# Shaping an antibody against a Pseudomonas antitoxin

The target is the antitoxin Xre/MbcA/ParS toxin-binding domain-containing protein from Pseudomonas.

Target sequence: MQDSRALVLCFRVPFGCWSTDYRRYLLSREQILGFAKRVLGTRMLAESWLIRPAPALGGREPCSLISTHSGRALVENLLMRIEYGVYT

Starting VH and VL, each numbered sequentially: VH: QVQLVQSGAEVKKPGSSVKVSCKASGGSFSTSIIHWVRQAPGQGLEWMGIIFILLGSAYYNQRFKGRVTITADESTSTAYMELSSLRSEDTAVYYCARQMNRGDSTLGMAVWGQGTLVTVSS VL: DIVMTQTPLSLSVTPGQPASISCRSSQSLVDKDGDNALHWYLQKPGQSPQLLIYEVSNRFSGVPDRFSGSGSGTDFTLKISRVEAEDVGVYYCMQRVQPPLTFGQGTKLEIK

Computed backbone of the complex, before any changes:
């Protein structure tokens, strides 16, 4: 299921419903944005990267990958590799 | 230890293109973040764009309206900036610069190339 | 685009005296995480720009402690407590809050 189709319209929702998945996705996205900002250096560039097809991810958007554990790990691995290079 | 060495000065005619190279040594090229900045004679600094080499992504100052292309060749550890449809006002020194971070802080453009003078004249 | 305005554009200082350069942005440089993304660069005659101060007040490696930066939001200041001959050049502020990254017009510092 694609991220956009899995997302429920955002409104105040009781716990234990399908909006729990949406809130978990939003938290995951903010965590990745925080990491990407530290590594890429500018929040707006990190946001632009998150929503655009990324050549390093086979043309997939990072935002579509972070909805799953394995997809998030791919995105995190990329950012970690840049992080090590930037410090050296 | 990290160094950026740029290609030599060029003289170009209006309407042509120029491609400036920026060879990196020291550090890891594939994880590098490279900016391009230009400076017209007697003028200030103007940001042209940025490339995140590992990501394969480049972002540009919209002022150039698609005339700028920034690329990298990992096999030669070289970044490139190409400016097309040259005009006399594109006469400037073109710099590449490597971004660096420390901890949770971004240092910005900490390492600069020596600059490449591009002169556009008829 | 965020416009960066420096004052003064030119400064002539007697060696050993202090100098102060102001940088004002057209909008707040505090990003969504509360970080002020304002940097200072020095371009000495005939040289490439060099990083001087990052994120408002942090000196880059090798920068003497007579240089200090301060400010927040839209108003920023670079101070040199005792100007030396080697400080001659053009000083630029730069914002990194949003693309395009933009520089101030530059402040030329000369020795009297």
């Amino acid at each position: 299921m694609q991220d956009s189709r899995a997302l429920v319209l955002c409104f105040r929702v009781p716990f234990g419903c399908w909006s729990t998945d949406y809130r978990r996705y939003l938290l995951s996205r903010e965590q990745i944005l925080g990491f990407a900002k530290r590594v890429l250096g500018t929040r707006m560039l990190a946001e632009s990267w998150l929503i655009r097809p990324a050549p390093a991810l086979g043309g997939r958007e990072p935002c579509s990958l972070i909805s799953t554990h394995s997809g998030r790990a791919l995105v995190e691995n990329l950012l970690m590799r840049i992080e090590y290079g930037v410090y050296t | 230890q990290v160094q950026l060495v740029q290609s030599g000065a060029e003289v170009k005619k209006p309407g042509s293109s120029v491609k400036v190279s920026c060879k990196a040594s020291g550090g890891s090229f594939s994880t590098s973040i490279i900016h391009w900045v230009r400076q017209a004679p007697g003028q200030g600094l103007e940001w042209m764009g940025i490339i995140f080499i590992l990501l394969g992504s480049a972002y540009y100052n919209q002022r150039f309206k698609g005339r700028v292309t920034i690329t990298a060749d990992e096999s030669t550890s070289t970044a490139y900036m190409e400016l097309s449809s040259l005009r006399s006002e594109d006469t400037a020194v073109y710099y590449c610069a490597r971004q660096m971070n420390r901890g949770d802080s971004t240092l910005g453009m900490a390492v600069w190339g020596q600059g490449t003078l591009v002169t556009v004249s008829s | 685009d965020i416009v960066m305005t420096q004052t003064p554009l030119s400064l002539s200082v007697t060696p050993g005296q202090p100098a102060s350069i102001s940088c004002r942005s057209s909008q707040s440089l505090v990003d969504k995480d509360g970080d002020n993304a304002l940097h200072w660069y020095l371009q000495k005659p005939g040289q490439s720009p060099q990083l001087l101060i990052y994120e408002v007040s942090n000196r880059f490696s090798g920068v003497p402690d007579r240089f200090s930066g301060s400010g927040s939001g839209t108003d920023f200041t670079l101070k040199i407590s005792r100007v030396e001959a080697e400080d001659v050049g053009v000083y630029y502020c730069m914002q990194r809050v949003q693309p395009p990254l933009t520089f101030g017009q530059g402040t030329k510092l000369e020795i009297k």

All structures and binding outcomes here are computed predictions rather than measurements.

## Around the target's L40 and G41

VH L55, in CDR-H2, nestles against the target's L40, W49, L78 and I82. What happens with a mutation from L to E at position 55?

The variant comes out far behind the starting design in the prediction, with no reliable placement on the target. Burying a charge among these hydrophobic side chains is probably costly. The starting design remains the baseline.

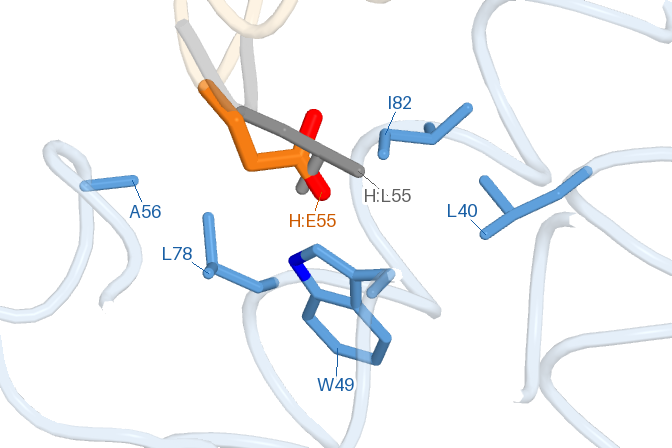
VH L (gray) to E (orange) at position 55, overlaid on the earlier pose, with target L40, W49, L78 and I82 in blue. The close-ups each come from a single predicted structure, whose polar contacts are dashed; the description keeps to bonds found in a majority of the models.

In CDR-L3, VL R96 hydrogen-bonds to the target's G41 backbone and, through its own backbone, to T42. How does R to H at position 96 fare?

It comes out ahead and becomes the baseline. The histidine only grazes those residues, while VH L107 gains contact with target T88 and VH T106 leaves target G41. These contacts do not readily explain the gain.

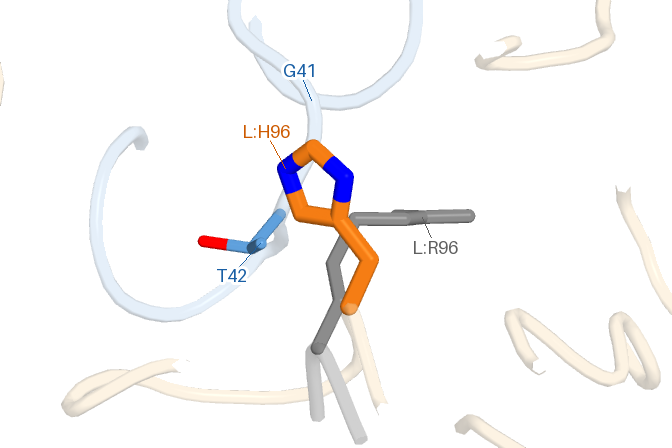
VL R to H at position 96, beside target G41 and T42.

VH Q99 in CDR-H3 brushes the target's V39, L40, G41 and V86, and VL V97 in CDR-L3 brushes its T42. What if Q to V at VH position 99 accompanies V to Y at VL position 97?

The pair falls behind and is dropped. The valine finds no lasting contact, the tyrosine still only skims T42, and VH I33, I50 and L55 each lose a hydrophobic contact, suggesting a looser fit.

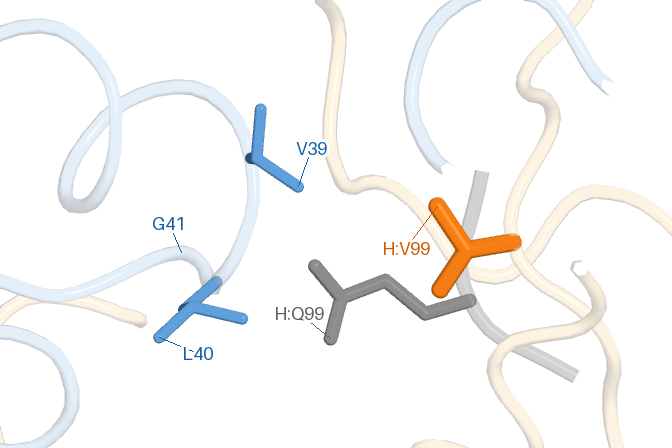
VH Q to V at position 99, near target V39, L40 and G41.

VH F52 in CDR-H2 rests on target L40 and L45, while VH N101 in CDR-H3 hydrogen-bonds to the target backbone at R38, V39, V86 and T88. What comes of F to Y at position 52 with N to H at position 101?

The prediction puts this pair ahead, and both carry forward. The tyrosine keeps the packing and adds a hydrogen bond to the L40 backbone. The histidine trades the V39 bond for packing and retains the others. Either mutation could supply the gain.

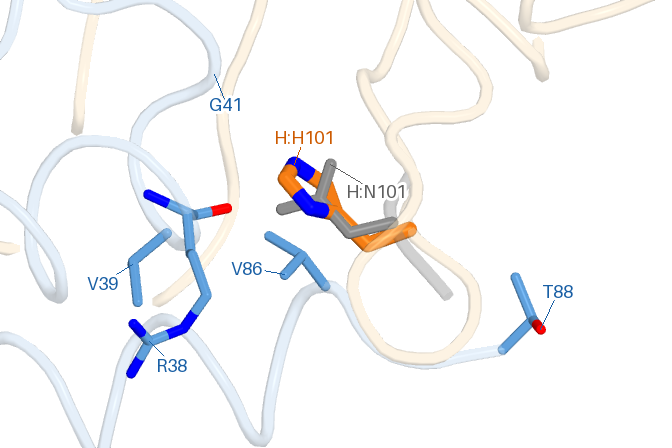
VH N to H at position 101, among target R38, V39, V86 and T88.

## The target's C-terminal helix and tail

VH T31 in CDR-H1 lies against target R81 and I82. Where does T to W at position 31 leave the design?

It lands behind the baseline, so threonine stays. Tryptophan keeps R81 and reaches target Y84 and G85, but gives up I82, and VH Q99 loses a hydrogen bond to target L40. The bulky ring may shift the fit.

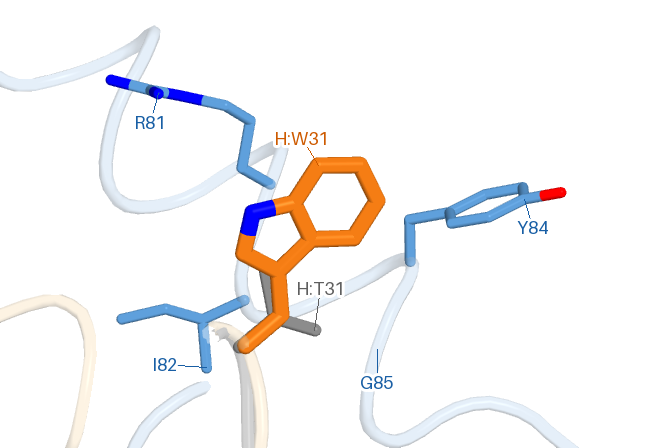
VH T to W at position 31, with target R81, I82, Y84 and G85.

VH M100 in CDR-H3 leans on the target's terminal T88. What does M to S at position 100 do?

This round ends far behind, and serine is discarded. It holds no steady contact, VH I33 and I50 lose packing, and VH H101 loses its bond to target R38. A larger, nonpolar side chain may be needed to brace the loop.

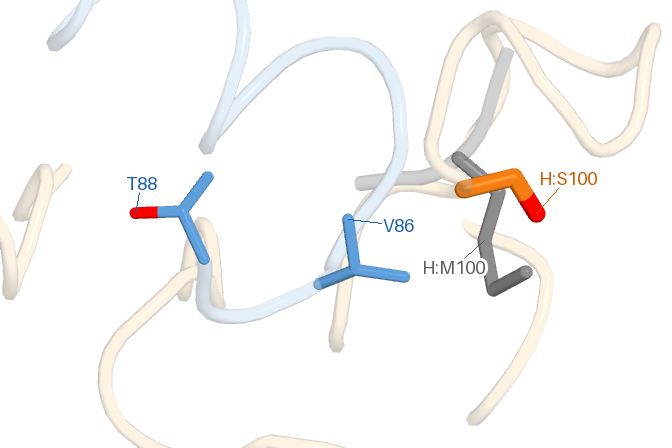
VH M to S at position 100, near target V86 and T88.

VH L55 sits in its hydrophobic patch, VH M100 on target T88, and VH D104 in CDR-H3 against target R38. What follows from L to F at position 55, M to L at position 100 and D to T at position 104?

Together they come out ahead and form the new baseline. Phenylalanine gives up target L40 but adds A54, L57 and L79 to W49, L78 and I82. Leucine meets target V86, and threonine scarcely reaches R38. Fuller coverage of the patch is a plausible reason, though no mutation is tested alone.

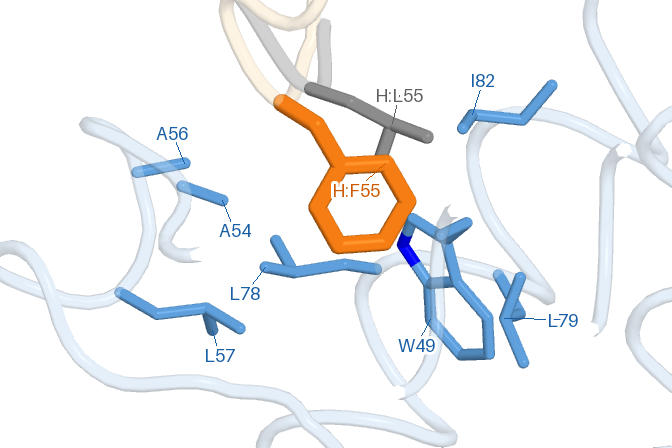
VH L to F at position 55, among target W49, A54, L57, L78, L79 and I82.

## The rim and the hydrophobic patches

VH S28 in CDR-H1 has no regular partner on the target. Does S to L at position 28 matter?

The prediction comes out about level, and serine is kept. Leucine finds no partner either, so the position probably lies outside the interface.

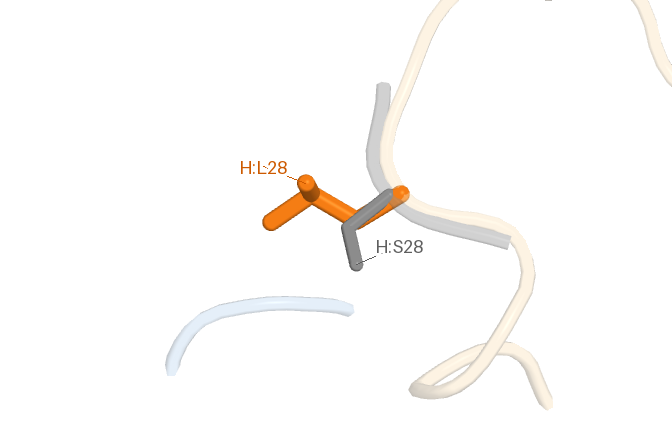
VH S to L at position 28, with no target residue close enough to draw.

VL P99 in CDR-L3 presses on target M44 and L45. How about P to F at position 99?

The variant trails far behind and is set aside. The ring touches L45 and target S48 but leaves M44, and VH Y52 loses its bond to target L40. Although hydrogen bonds form elsewhere, compact, rigid proline seems to suit this spot better.

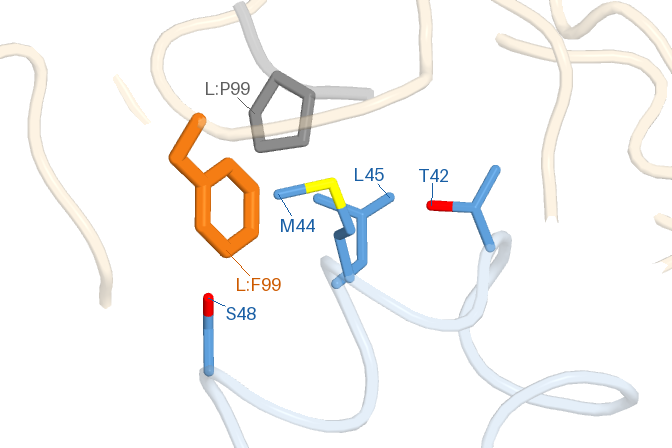
VL P to F at position 99, beside target M44, L45 and S48.

VH F55 covers the patch around target W49, VH R98 in CDR-H3 bonds to the target's G85 backbone, and VL D33 in CDR-L1 forms a salt bridge with target K37. What results from F to M at VH position 55, R to V at VH position 98 and D to Y at VL position 33?

This combination comes out far behind, and none of it is kept. No dependable pose emerges. Removing an aromatic ring, a hydrogen-bond donor and an acidic partner could each hurt, but their effects cannot be separated.

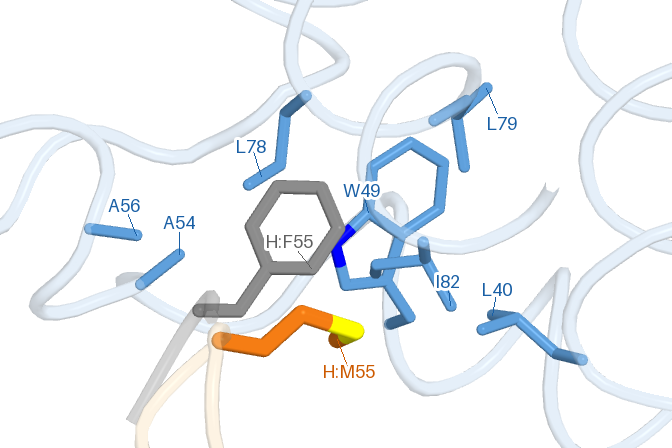
VH F to M at position 55, with target L40, W49, L78, L79 and I82.

## CDR-H3 and its neighbors

VH T104 and T106 lightly touch target R38 and G41, respectively. What is the effect of T to N at position 104 with T to V at position 106?

The design moves ahead in the prediction, and both mutations join the baseline. Asparagine still only brushes R38, while valine settles onto G41. A methyl in place of a hydroxyl may pack better over glycine, although either mutation could be responsible.

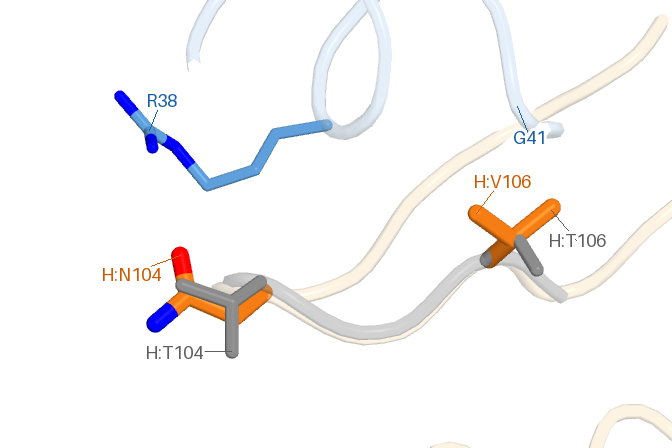
VH T to N at position 104 and T to V at position 106, near target R38 and G41.

VH H101 hydrogen-bonds to target R38, V86 and T88 and lies against V39, V86 and Y87. How does H to W at position 101 compare?

It finishes far behind, so histidine stays. Tryptophan adds a bond to V39 and reaches target I82, but the bonds to V86 and T88 vanish, as does that between VH R98 and target G85. The larger ring may push the target's tail out of alignment.

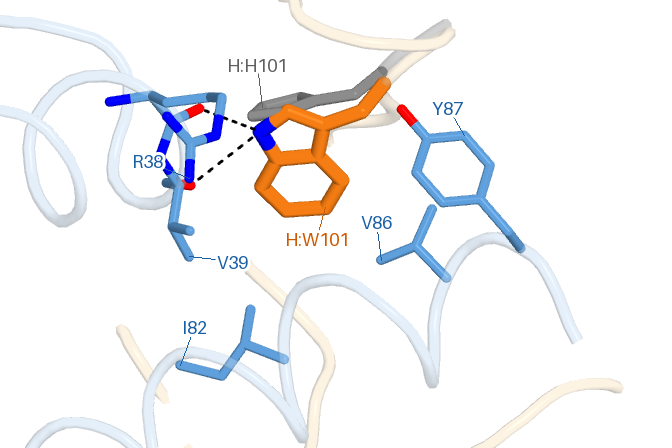
VH H to W at position 101, among target R38, V39, I82, V86 and Y87.

VH L100 contacts both V86 and T88 of the target. What about L to I at position 100?

Isoleucine comes out behind and is not adopted. It keeps T88 but loses V86, perhaps because branching nearer the backbone changes its reach.

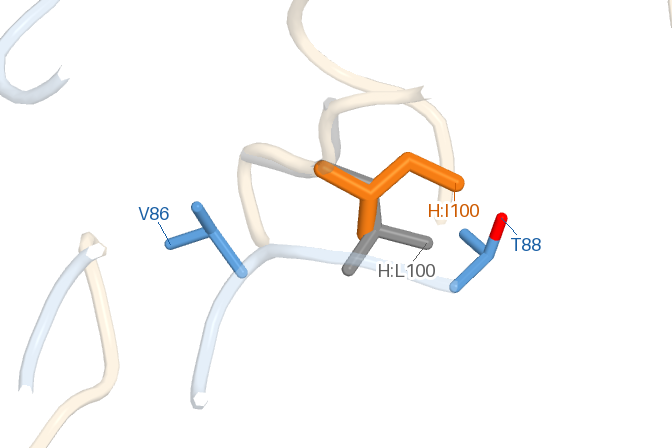
VH L to I at position 100, beside target V86 and T88.

VH Y52 rests on target L40 and bonds to its backbone. Where does Y to R at position 52 lead?

The prediction places it far behind, without a trustworthy pose, and tyrosine remains. Arginine can donate hydrogen bonds, but its flexible, charged side chain is probably a poor substitute for a ring beside leucine.

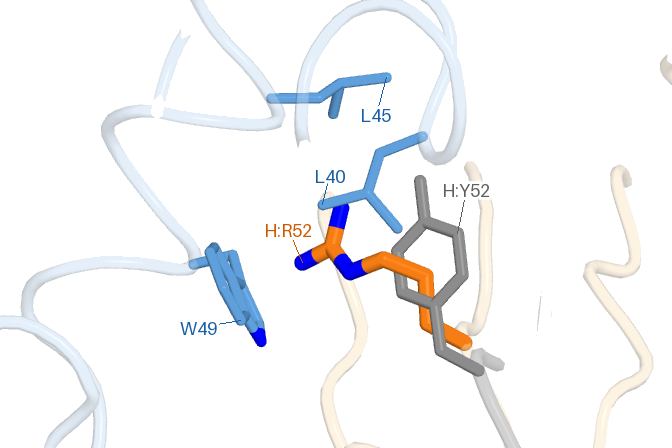
VH Y to R at position 52, near target L40, L45 and W49.

VH Q99 bonds to the target's L40 backbone, VH L100 touches its V86 and T88, and VH N104 skims its R38. What happens with Q to E at position 99, L to N at position 100 and N to E at position 104?

The trio falls far behind, leaving the baseline unchanged. With no reliable pose, the cause is uncertain. Glutamate cannot donate a hydrogen bond as glutamine does, and asparagine removes hydrophobic bulk, so both may contribute.

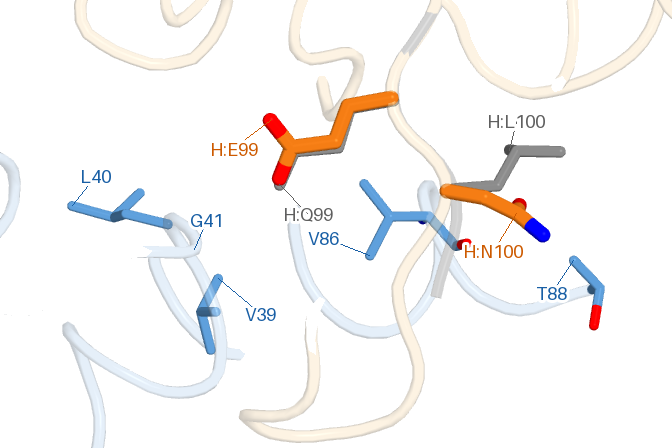
VH Q to E at position 99 and L to N at position 100, overlaid on the earlier pose, with target L40, V86 and T88.

VH H101 links target R38 to the tail, while VH R102 just reaches target T88. How do H to I at position 101 and R to L at position 102 fare?

They come out far behind, and neither is kept. Isoleucine touches target V39 and V86 and leucine meets Y87, but the hydrogen bonds at position 101 are gone. Packing alone may not replace them, though the leucine could share the blame.

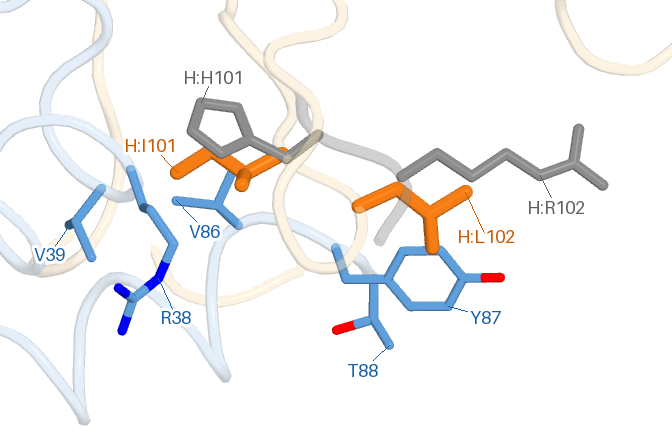
VH H to I at position 101 and R to L at position 102, with target R38, V39, V86, Y87 and T88.

## The whole interface

The best design is the baseline set in round eleven, far ahead of the start in the prediction, with a confidently modelled interface. It carries VH Y52, F55, L100, H101, N104 and V106, plus VL H96.

Its sequence: VH: QVQLVQSGAEVKKPGSSVKVSCKASGGSFSTSIIHWVRQAPGQGLEWMGIIYILFGSAYYNQRFKGRVTITADESTSTAYMELSSLRSEDTAVYYCARQLHRGNSVLGMAVWGQGTLVTVSS VL: DIVMTQTPLSLSVTPGQPASISCRSSQSLVDKDGDNALHWYLQKPGQSPQLLIYEVSNRFSGVPDRFSGSGSGTDFTLKISRVEAEDVGVYYCMQHVQPPLTFGQGTKLEIK

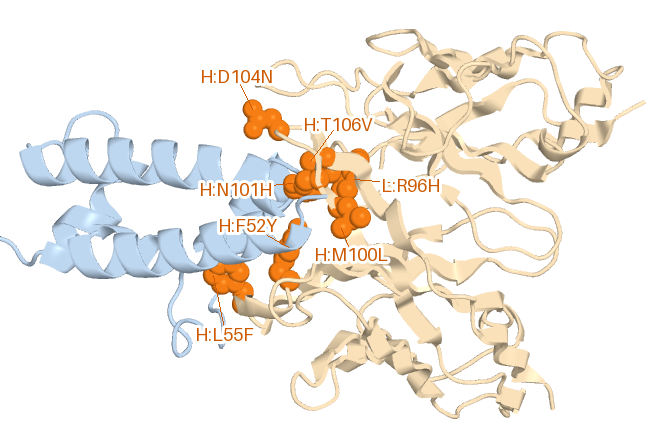
The final complex, with the target pale blue, the binder pale orange and side chains that differ from the start as orange spheres.

Against this target, the predictions favor well-fitted hydrophobic packing combined with hydrogen bonds to exposed backbone. In CDR-H2, that means an aromatic ring at VH 55 for the patch around target W49, L78 and I82, and tyrosine at VH 52 for target L40. In CDR-H3, it means hydrogen-bond donors at VH 98 and 99, leucine at 100, and a medium-sized polar residue such as histidine at 101 to link target R38 with the tail. Valine at VH 106 covers target G41, proline at VL 99 meets target M44 and L45, and acidic VL 31, 33 and 35 pair with target K37. Several of these preferences rest on grouped mutations or modelled contacts alone.

The predictions disfavor glutamate at VH 55 and arginine at VH 52, both charges on hydrophobic surfaces, along with small polar or beta-branched residues at VH 100 and oversized rings at VH 31, VH 101 and VL 99.